# Substitutions in a minibinder against Methylococcus GNH96_02860

The target is the UPF0250 protein GNH96_02860 from Methylococcus, and the binder is an 82-residue minibinder. All structures and binding outcomes here are computed predictions, not measurements.

Target sequence: MSLDELLDFPCEFPIKVFGSAEGGFAASVEAAVRLAAPELEEVSVTVRASGGGRFVAVTVTITASSQAQIEAIYGRIGTLPGVLMVL

Starting design: QNAIKELMKLVRKEIKSNKKELKKAKSKGGKSKSFRKYLEFQIKKMQEFLKELLKAFKALKKGKGGEEEEEEEEEEEELELN

In silico complex, binder last:
């Protein structure tokens, strides 16, 4: 399923990343987003840690402008150490 | 095996968060259709991820006892009520 068929751009787009709770993981995710899409102005980041502290869920909410932008972001996040799932 | 349960609990909390966001978006009518569609897509993918994690947990549990099932079921019931 193509994101162009699902989404009407521009749109609010919440990216979720599950990963290991290594120091700076959330900052690495935000950096990956901004590097992949330097045209972004506002990026909202929230973090939820697992009860035992081993994992985090990072939600980065952007205003996405195209499917290509989203794909570039996912591609760069996918290269980070500790990533378990990107949605 | 405790790590897998820990991750499953985190994923369940994120599912609940998406469901809460969908409720807000529908009641206000202000969030875009795209935002709502993607939140629903994310819920579906997270539920699939939970199924994979449960399979991995059961595979490890076959080599050890199953003491942790009761705790997981109790939390799942509480989360579903919210």
């Amino acid at each position: 399923m193509s994101l162009d068929e699902l989404l009407d751009f521009p749109c609010e787009f919440p990216i979720k990343v599950f990963g290991s709770a290594e120091g700076g993981f959330a900052a690495s995710v935000e950096a990956a987003v901004r590097l992949a899409a330097p045209e972004l102005e506002e990026v909202s980041v929230t973090v939820r840690a697992s009860g035992g502290g081993r994992f985090v869920a990072v939600t980065v909410t952007i205003t996405a402008s195209s499917q290509a932008q989203i794909e570039a972001i996912y591609g760069r996040i996918g290269t980070l150490p500790g990533v378990l799932m990107v949605l | 095996q405790n790590a897998i349960k820990e991750l499953m609990k985190l994923v369940r909390k994120e599912i609940k968060s998406n469901k809460k966001e969908l409720k807000k978006a529908k009641s206000k009518g202000g969030k875009s259709k795209s935002f709502r569609k993607y939140l629903e897509f994310q819920i579906k993918k997270m539920q699939e991820f939970l199924k994979e994690l449960l399979k991995a947990f059961k595979a490890l549990k076959k080599g050890k006892g199953g003491e942790e099932e009761e705790e997981e079921e109790e939390e799942e019931e509480e989360l579903e009520l919210n």

The binder sits on the target with two helices. Helix 1 lies across the target's strand residues K16, F18, R48, F55 and A57 and reaches the loop from S50 to R54. Helix 2 runs from the target's L6 and L7, past P14, to M85 and L87. Each step makes one substitution in the parent, the best design so far.

## 1. E6D

Binder E6, in helix 1, hydrogen-bonds to target S50 and the G52–R54 backbone and forms a salt bridge with R54. As I read the prediction, E6D is a non-event for binding. The shorter D6 loses the salt bridge but bonds to S50 and the G51 and G52 backbone, which may compensate. E6 stays.

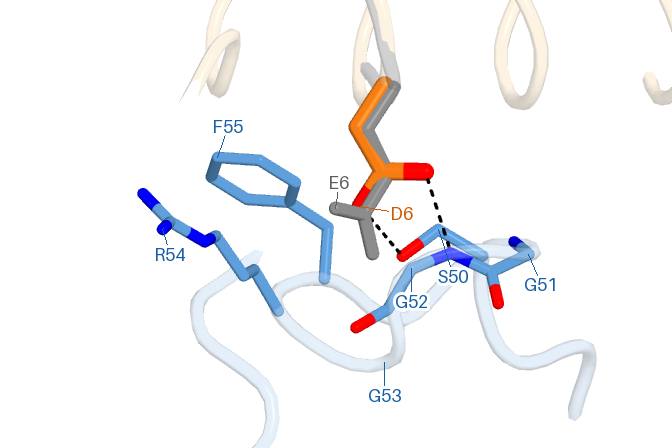
E6D beside target S50 to F55, with the old side chain gray, the new one orange and target residues blue. Each close-up shows one of several predicted models, with close polar atoms joined by dashes; the text follows the consensus of the predictions, so the two can differ.

## 2. L10K

Binder L10, in helix 1, nestles among target F18, R48, S50, F55, V56 and A57. The L10K variant is predicted to bind less strongly than the parent. K10 bonds to the R48 backbone but loses F55 and V56. Placing a positive charge beside R48, in a partly hydrophobic site, is a likely cost.

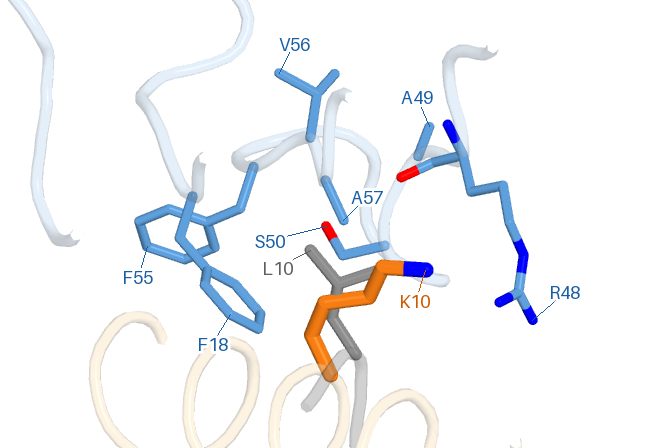
L10K among target F18, R48, F55 and A57.

## 3. N18Y

Binder N18, in helix 1, hydrogen-bonds to target K16. Per the model, N18Y probably lowers affinity. Y18 merely rests against K16, and helix 2 loses contacts with target C11 and E12. The ring may be a poor trade for the hydrogen bond, and it seems to disturb the fit further away.

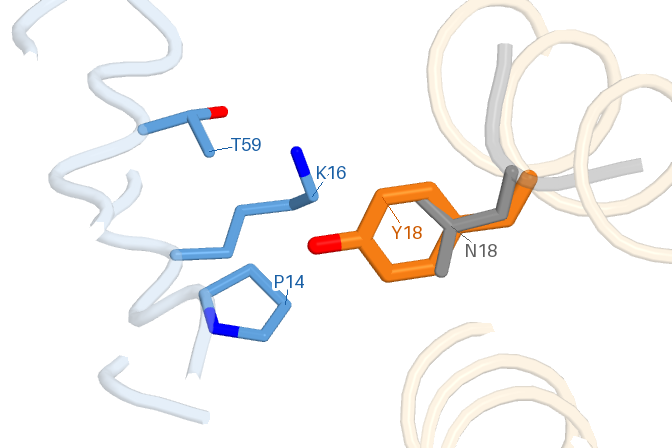
N18Y near target P14, K16 and T59.

## 4. L10E

L10E puts an acid in place of the leucine lying between target F18, R48 and F55. The binder's predicted hold is weaker. E10 forms a salt bridge with R48 but gives up F18, F55 and V56. Both charges have now fared poorly, suggesting that nonpolar packing matters more here than pairing with the arginine.

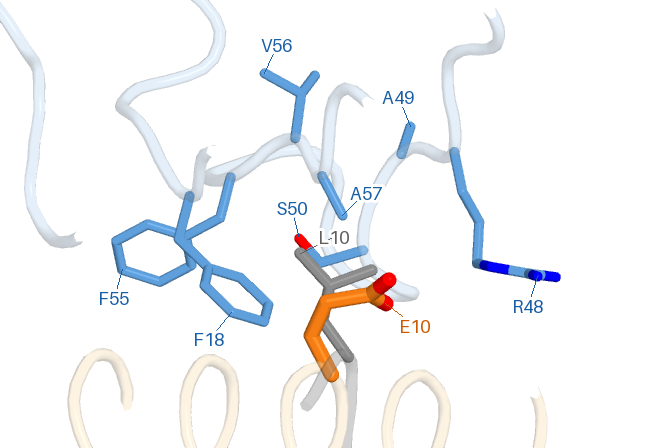
L10E among target F18, R48, S50 and A57.

## 5. L10I

L10I swaps the same leucine, with its contacts on target F18 and F55–A57, for its isomer. I read the prediction as neutral for binding. I10 loses F18 and adds A49, while keeping the F55 and V56 contacts that both charged residues lost. Staying hydrophobic appears to be enough. The parent keeps L10.

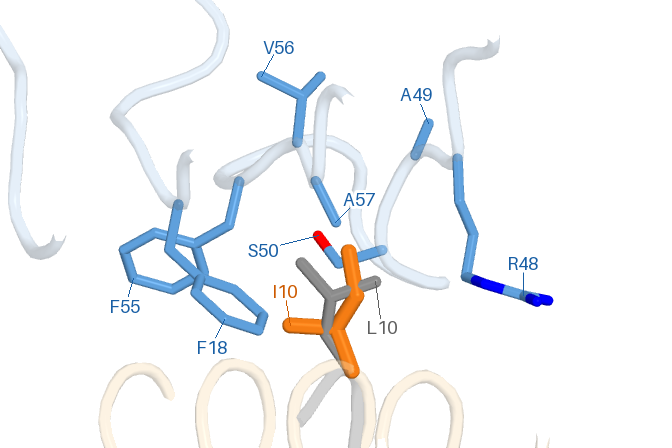
L10I among target R48, A49, F55, V56 and A57.

## 6. A3G

Binder A3, at the start of helix 1, rests on target R54 and F55. The A3G variant is expected to bind about as strongly as the parent. G3 only grazes those residues, so the alanine's methyl group probably contributes little. A3 stays.

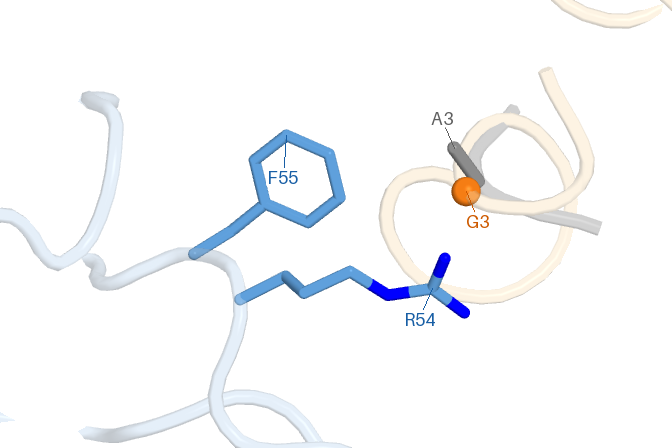
A3G beside target R54 and F55.

## 7. E14D

Binder E14, in helix 1, forms salt bridges with target K16 and R48 and lies against F18 and A57. According to the model, E14D probably reduces affinity. D14 keeps both salt bridges but no longer reaches A57, and binder N18 loses its bond to K16. Charge alone does not seem sufficient.

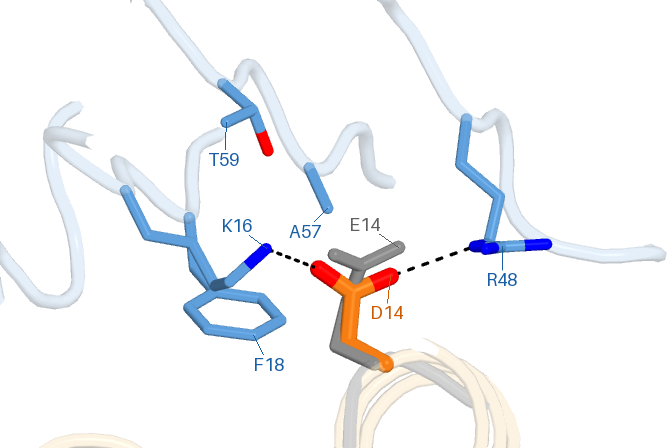
E14D near target K16, F18, R48 and A57.

## 8. A3L

A3L enlarges the binder alanine that touches target R54 and F55. The modelled hold on the target is essentially unchanged. The leucine meets the same residues, while binder E6 loses its salt bridge to R54. Extra bulk apparently brings no net benefit, and A3 stays.

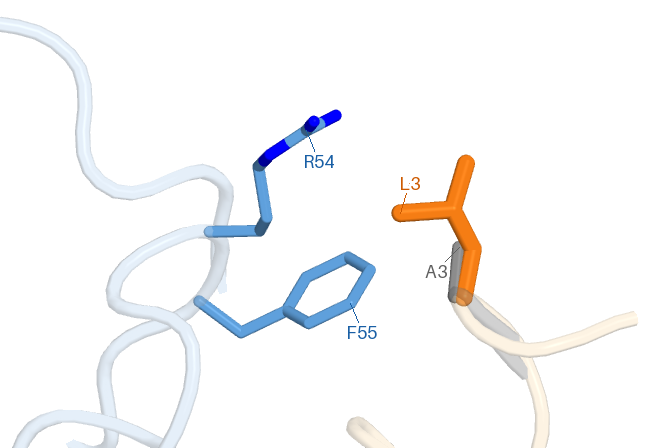
A3L beside target R54 and F55.

## 9. E14I

E14I removes the binder charge that pairs with target K16 and R48. To my eye, the prediction shows neither gain nor loss in binding. I14 packs against K16, F18, R48 and A57, and binder Q42 gains a hydrogen bond to K16. Nonpolar contact can apparently stand in for the salt bridges. The parent keeps E14.

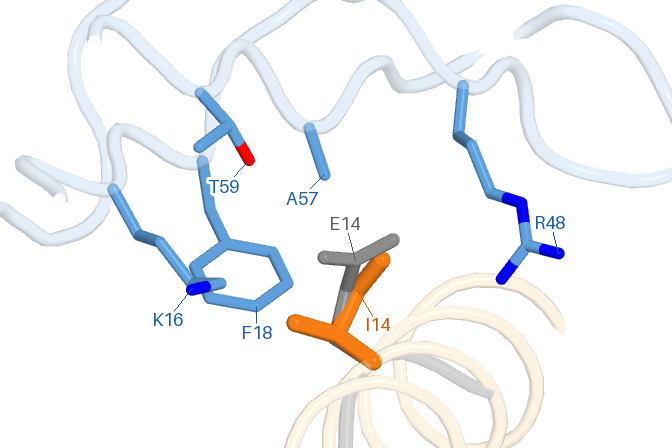
E14I among target K16, F18, R48 and A57.

## 10. F35R

Binder F35, in helix 2, lies against target E12 and P14. The F35R variant is computed to bind less strongly than the parent. Despite the nearby acid, R35 finds no lasting contact, and binder Y38 loses its packing on target L87. A flexible, charged chain probably cannot replace a flat ring against proline.

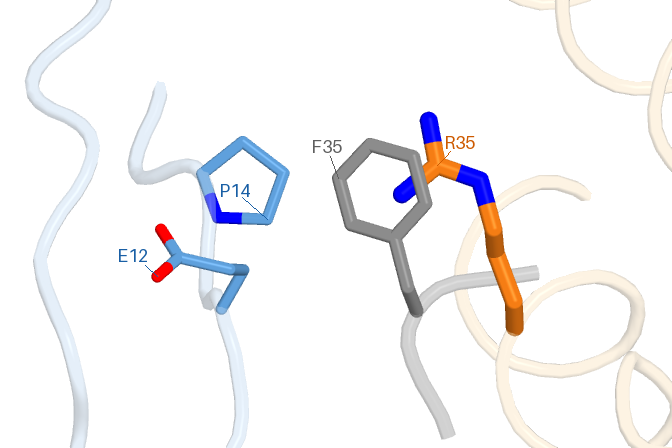
F35R near target E12 and P14.

## 11. E14N

E14N puts a short amide where the binder's glutamate spans target K16, F18, R48 and A57. Per the model, it probably weakens binding. N14 hydrogen-bonds to K16 and touches F18, but loses R48 and A57. As with aspartate, binder N18 also lets go of K16. Both disfavored residues miss A57, which glutamate and isoleucine cover, so that packing may matter.

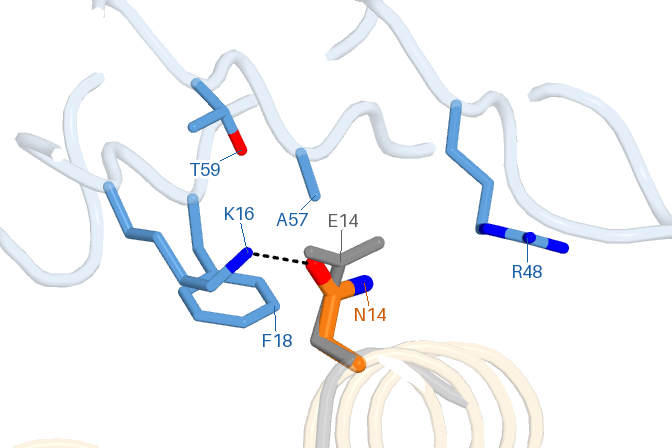
E14N near target K16, F18, R48 and A57.

## 12. F49L

Binder F49, in helix 2, packs against target M85. In the F49L variant, the predicted hold is stronger. L49 still meets M85, while binder Y38 gains target L3, binder L39 gains P14, and binder L7 loses L84. Helix 2 may be seated better, though the local contact does not explain the gain. F49L is carried forward.

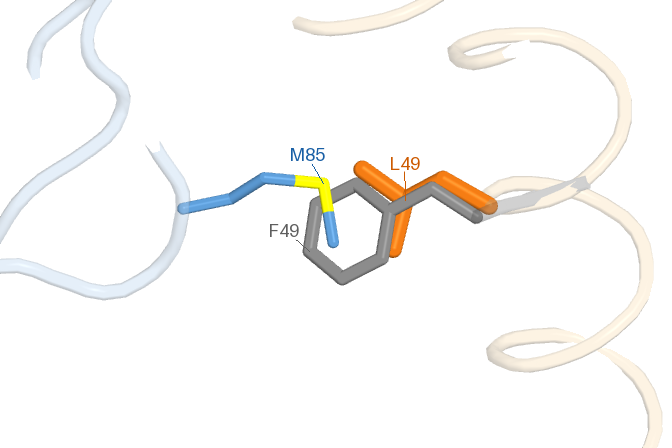
F49L beside target M85.

## 13. A3P

A3P places proline at the binder alanine resting on target R54 and F55. The way I see it, this is a predicted gain for binding. P3 touches the same residues, so the contacts offer no explanation. Proline is often well suited to a helix's first turn and may steady the backbone in a way glycine and leucine would not. The parent now carries A3P and F49L.

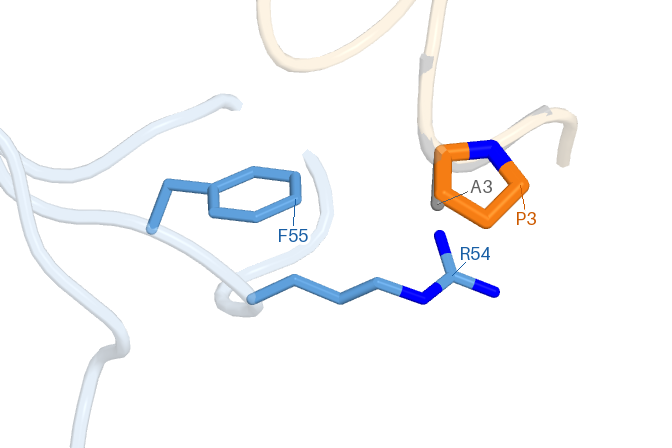
A3P beside target R54 and F55.

## 14. E6D

E6D is tried on the new parent, where binder E6 still engages target S50 and G52–F55. The variant is predicted to bind about as strongly as the parent. D6 again lacks the R54 salt bridge but bonds to S50 and the backbone of G51, G52 and R54. Either acid seems able to hold this loop, and E6 stays.

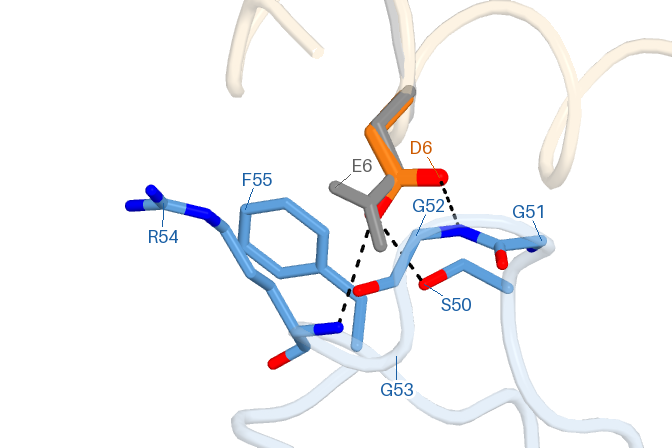
E6D along the target stretch from S50 to F55.

## 15. F35N

F35N replaces the binder ring on target E12 and P14 with a small polar group. The model suggests that affinity falls sharply. N35 only brushes L6, L7 and E12, while binder S34 loses target C11 and binder Y38 loses its packing on L87. As with arginine, leaving P14 appears to loosen the neighboring part of helix 2.

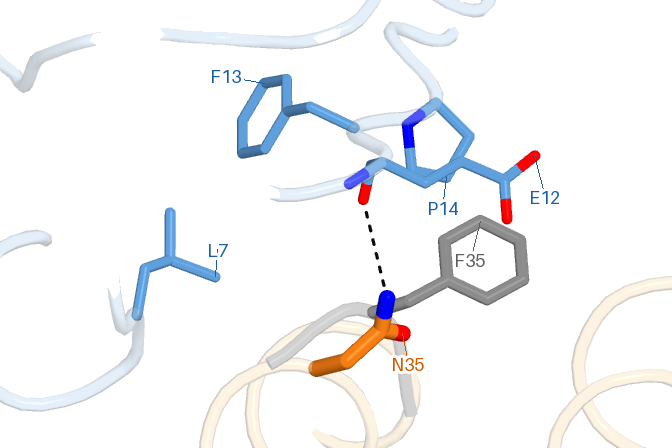
F35N near target L7, E12, F13 and P14.

## 16. L49Y

L49Y returns an aromatic ring to the binder position against target M85. The computed hold is about the same as the parent's. Y49 keeps M85, and binder L7 regains target L84. With tyrosine matching leucine, smaller size alone is unlikely to explain leucine's advantage over phenylalanine. L49 stays.

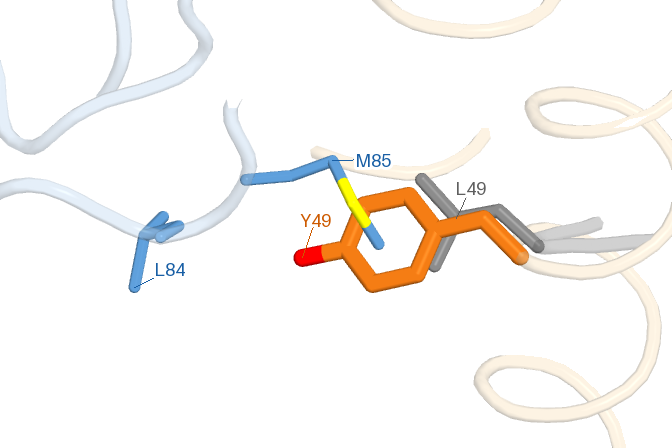
L49Y near target L84 and M85.

## 17. F35Y

F35Y adds a hydroxyl to the binder ring lying on target E12 and P14. I take the prediction to mean no real change in binding. Y35 keeps both contacts, unlike arginine and asparagine, which supports the idea that the ring is what counts. The parent keeps F35.

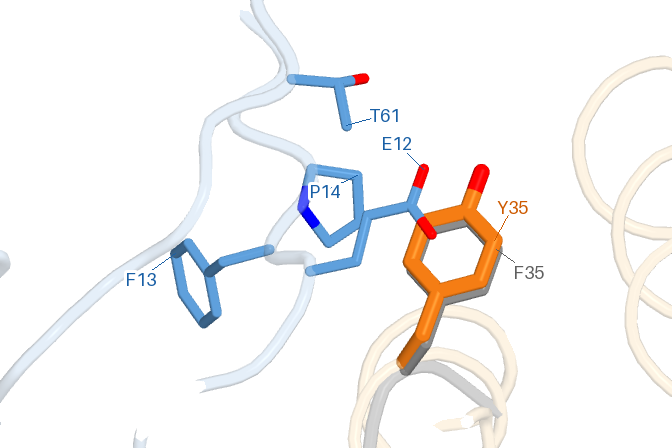
F35Y near target E12, F13 and P14.

## 18. S34T

Binder S34, in helix 2, sits against target L7 and C11 and hydrogen-bonds to the D8 backbone. The S34T variant is expected to bind less strongly than the parent. T34 keeps those contacts and adds bonds to the L6 backbone and the D8 side chain, so the contacts do not explain the loss. Threonine's branched side chain may suit the helix less well.

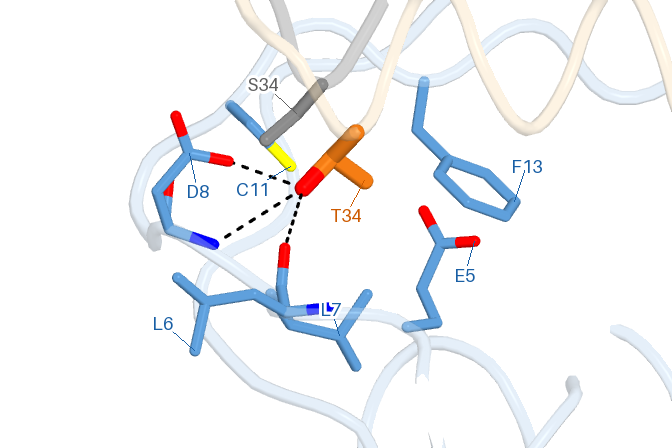
S34T near target L6, L7, D8 and C11.

## What the target wants

The best design carries A3P and F49L and is predicted to bind far better than the start, with a confidently modelled interface.

Final design: QNPIKELMKLVRKEIKSNKKELKKAKSKGGKSKSFRKYLEFQIKKMQELLKELLKAFKALKKGKGGEEEEEEEEEEEELELN

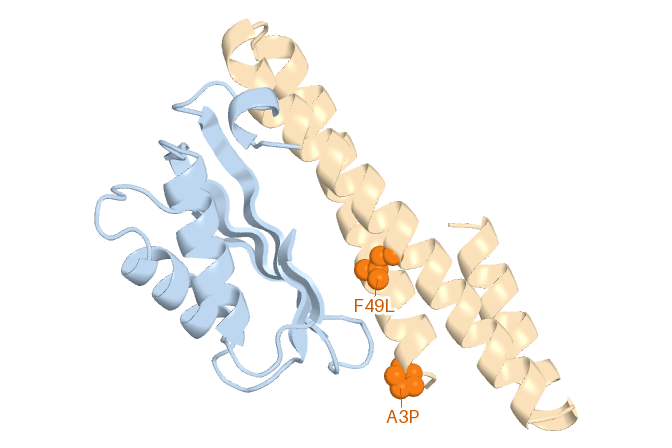
The final complex, with the target pale blue, the binder pale orange and the side chains of binder P3 and L49 as orange spheres.

On binder helix 1, the predictions favor proline at position 3 and either acid at 6, facing the target's S50–R54 loop. Position 10 does best with leucine or isoleucine against target F55, V56 and A57. Position 14 accepts glutamate or isoleucine, both of which cover target F18 and A57. At 18, asparagine bonded to target K16 is preferred to tyrosine.

On binder helix 2, they favor serine at 34 and phenylalanine or tyrosine at 35, over target E12 and P14. Leucine suits position 49 beside target M85, with tyrosine about equal. Binder Y38, Q42 and M46 also line the interface, along target P14, K16, F18 and L87, but were not varied.

The predictions argue against a charge at binder position 10, short polar residues at 14, threonine at 34 and, above all, losing the ring at 35. Across these steps, an added salt bridge or hydrogen bond is no guarantee of stronger predicted binding, and preserving nonpolar packing looks like the safer guide.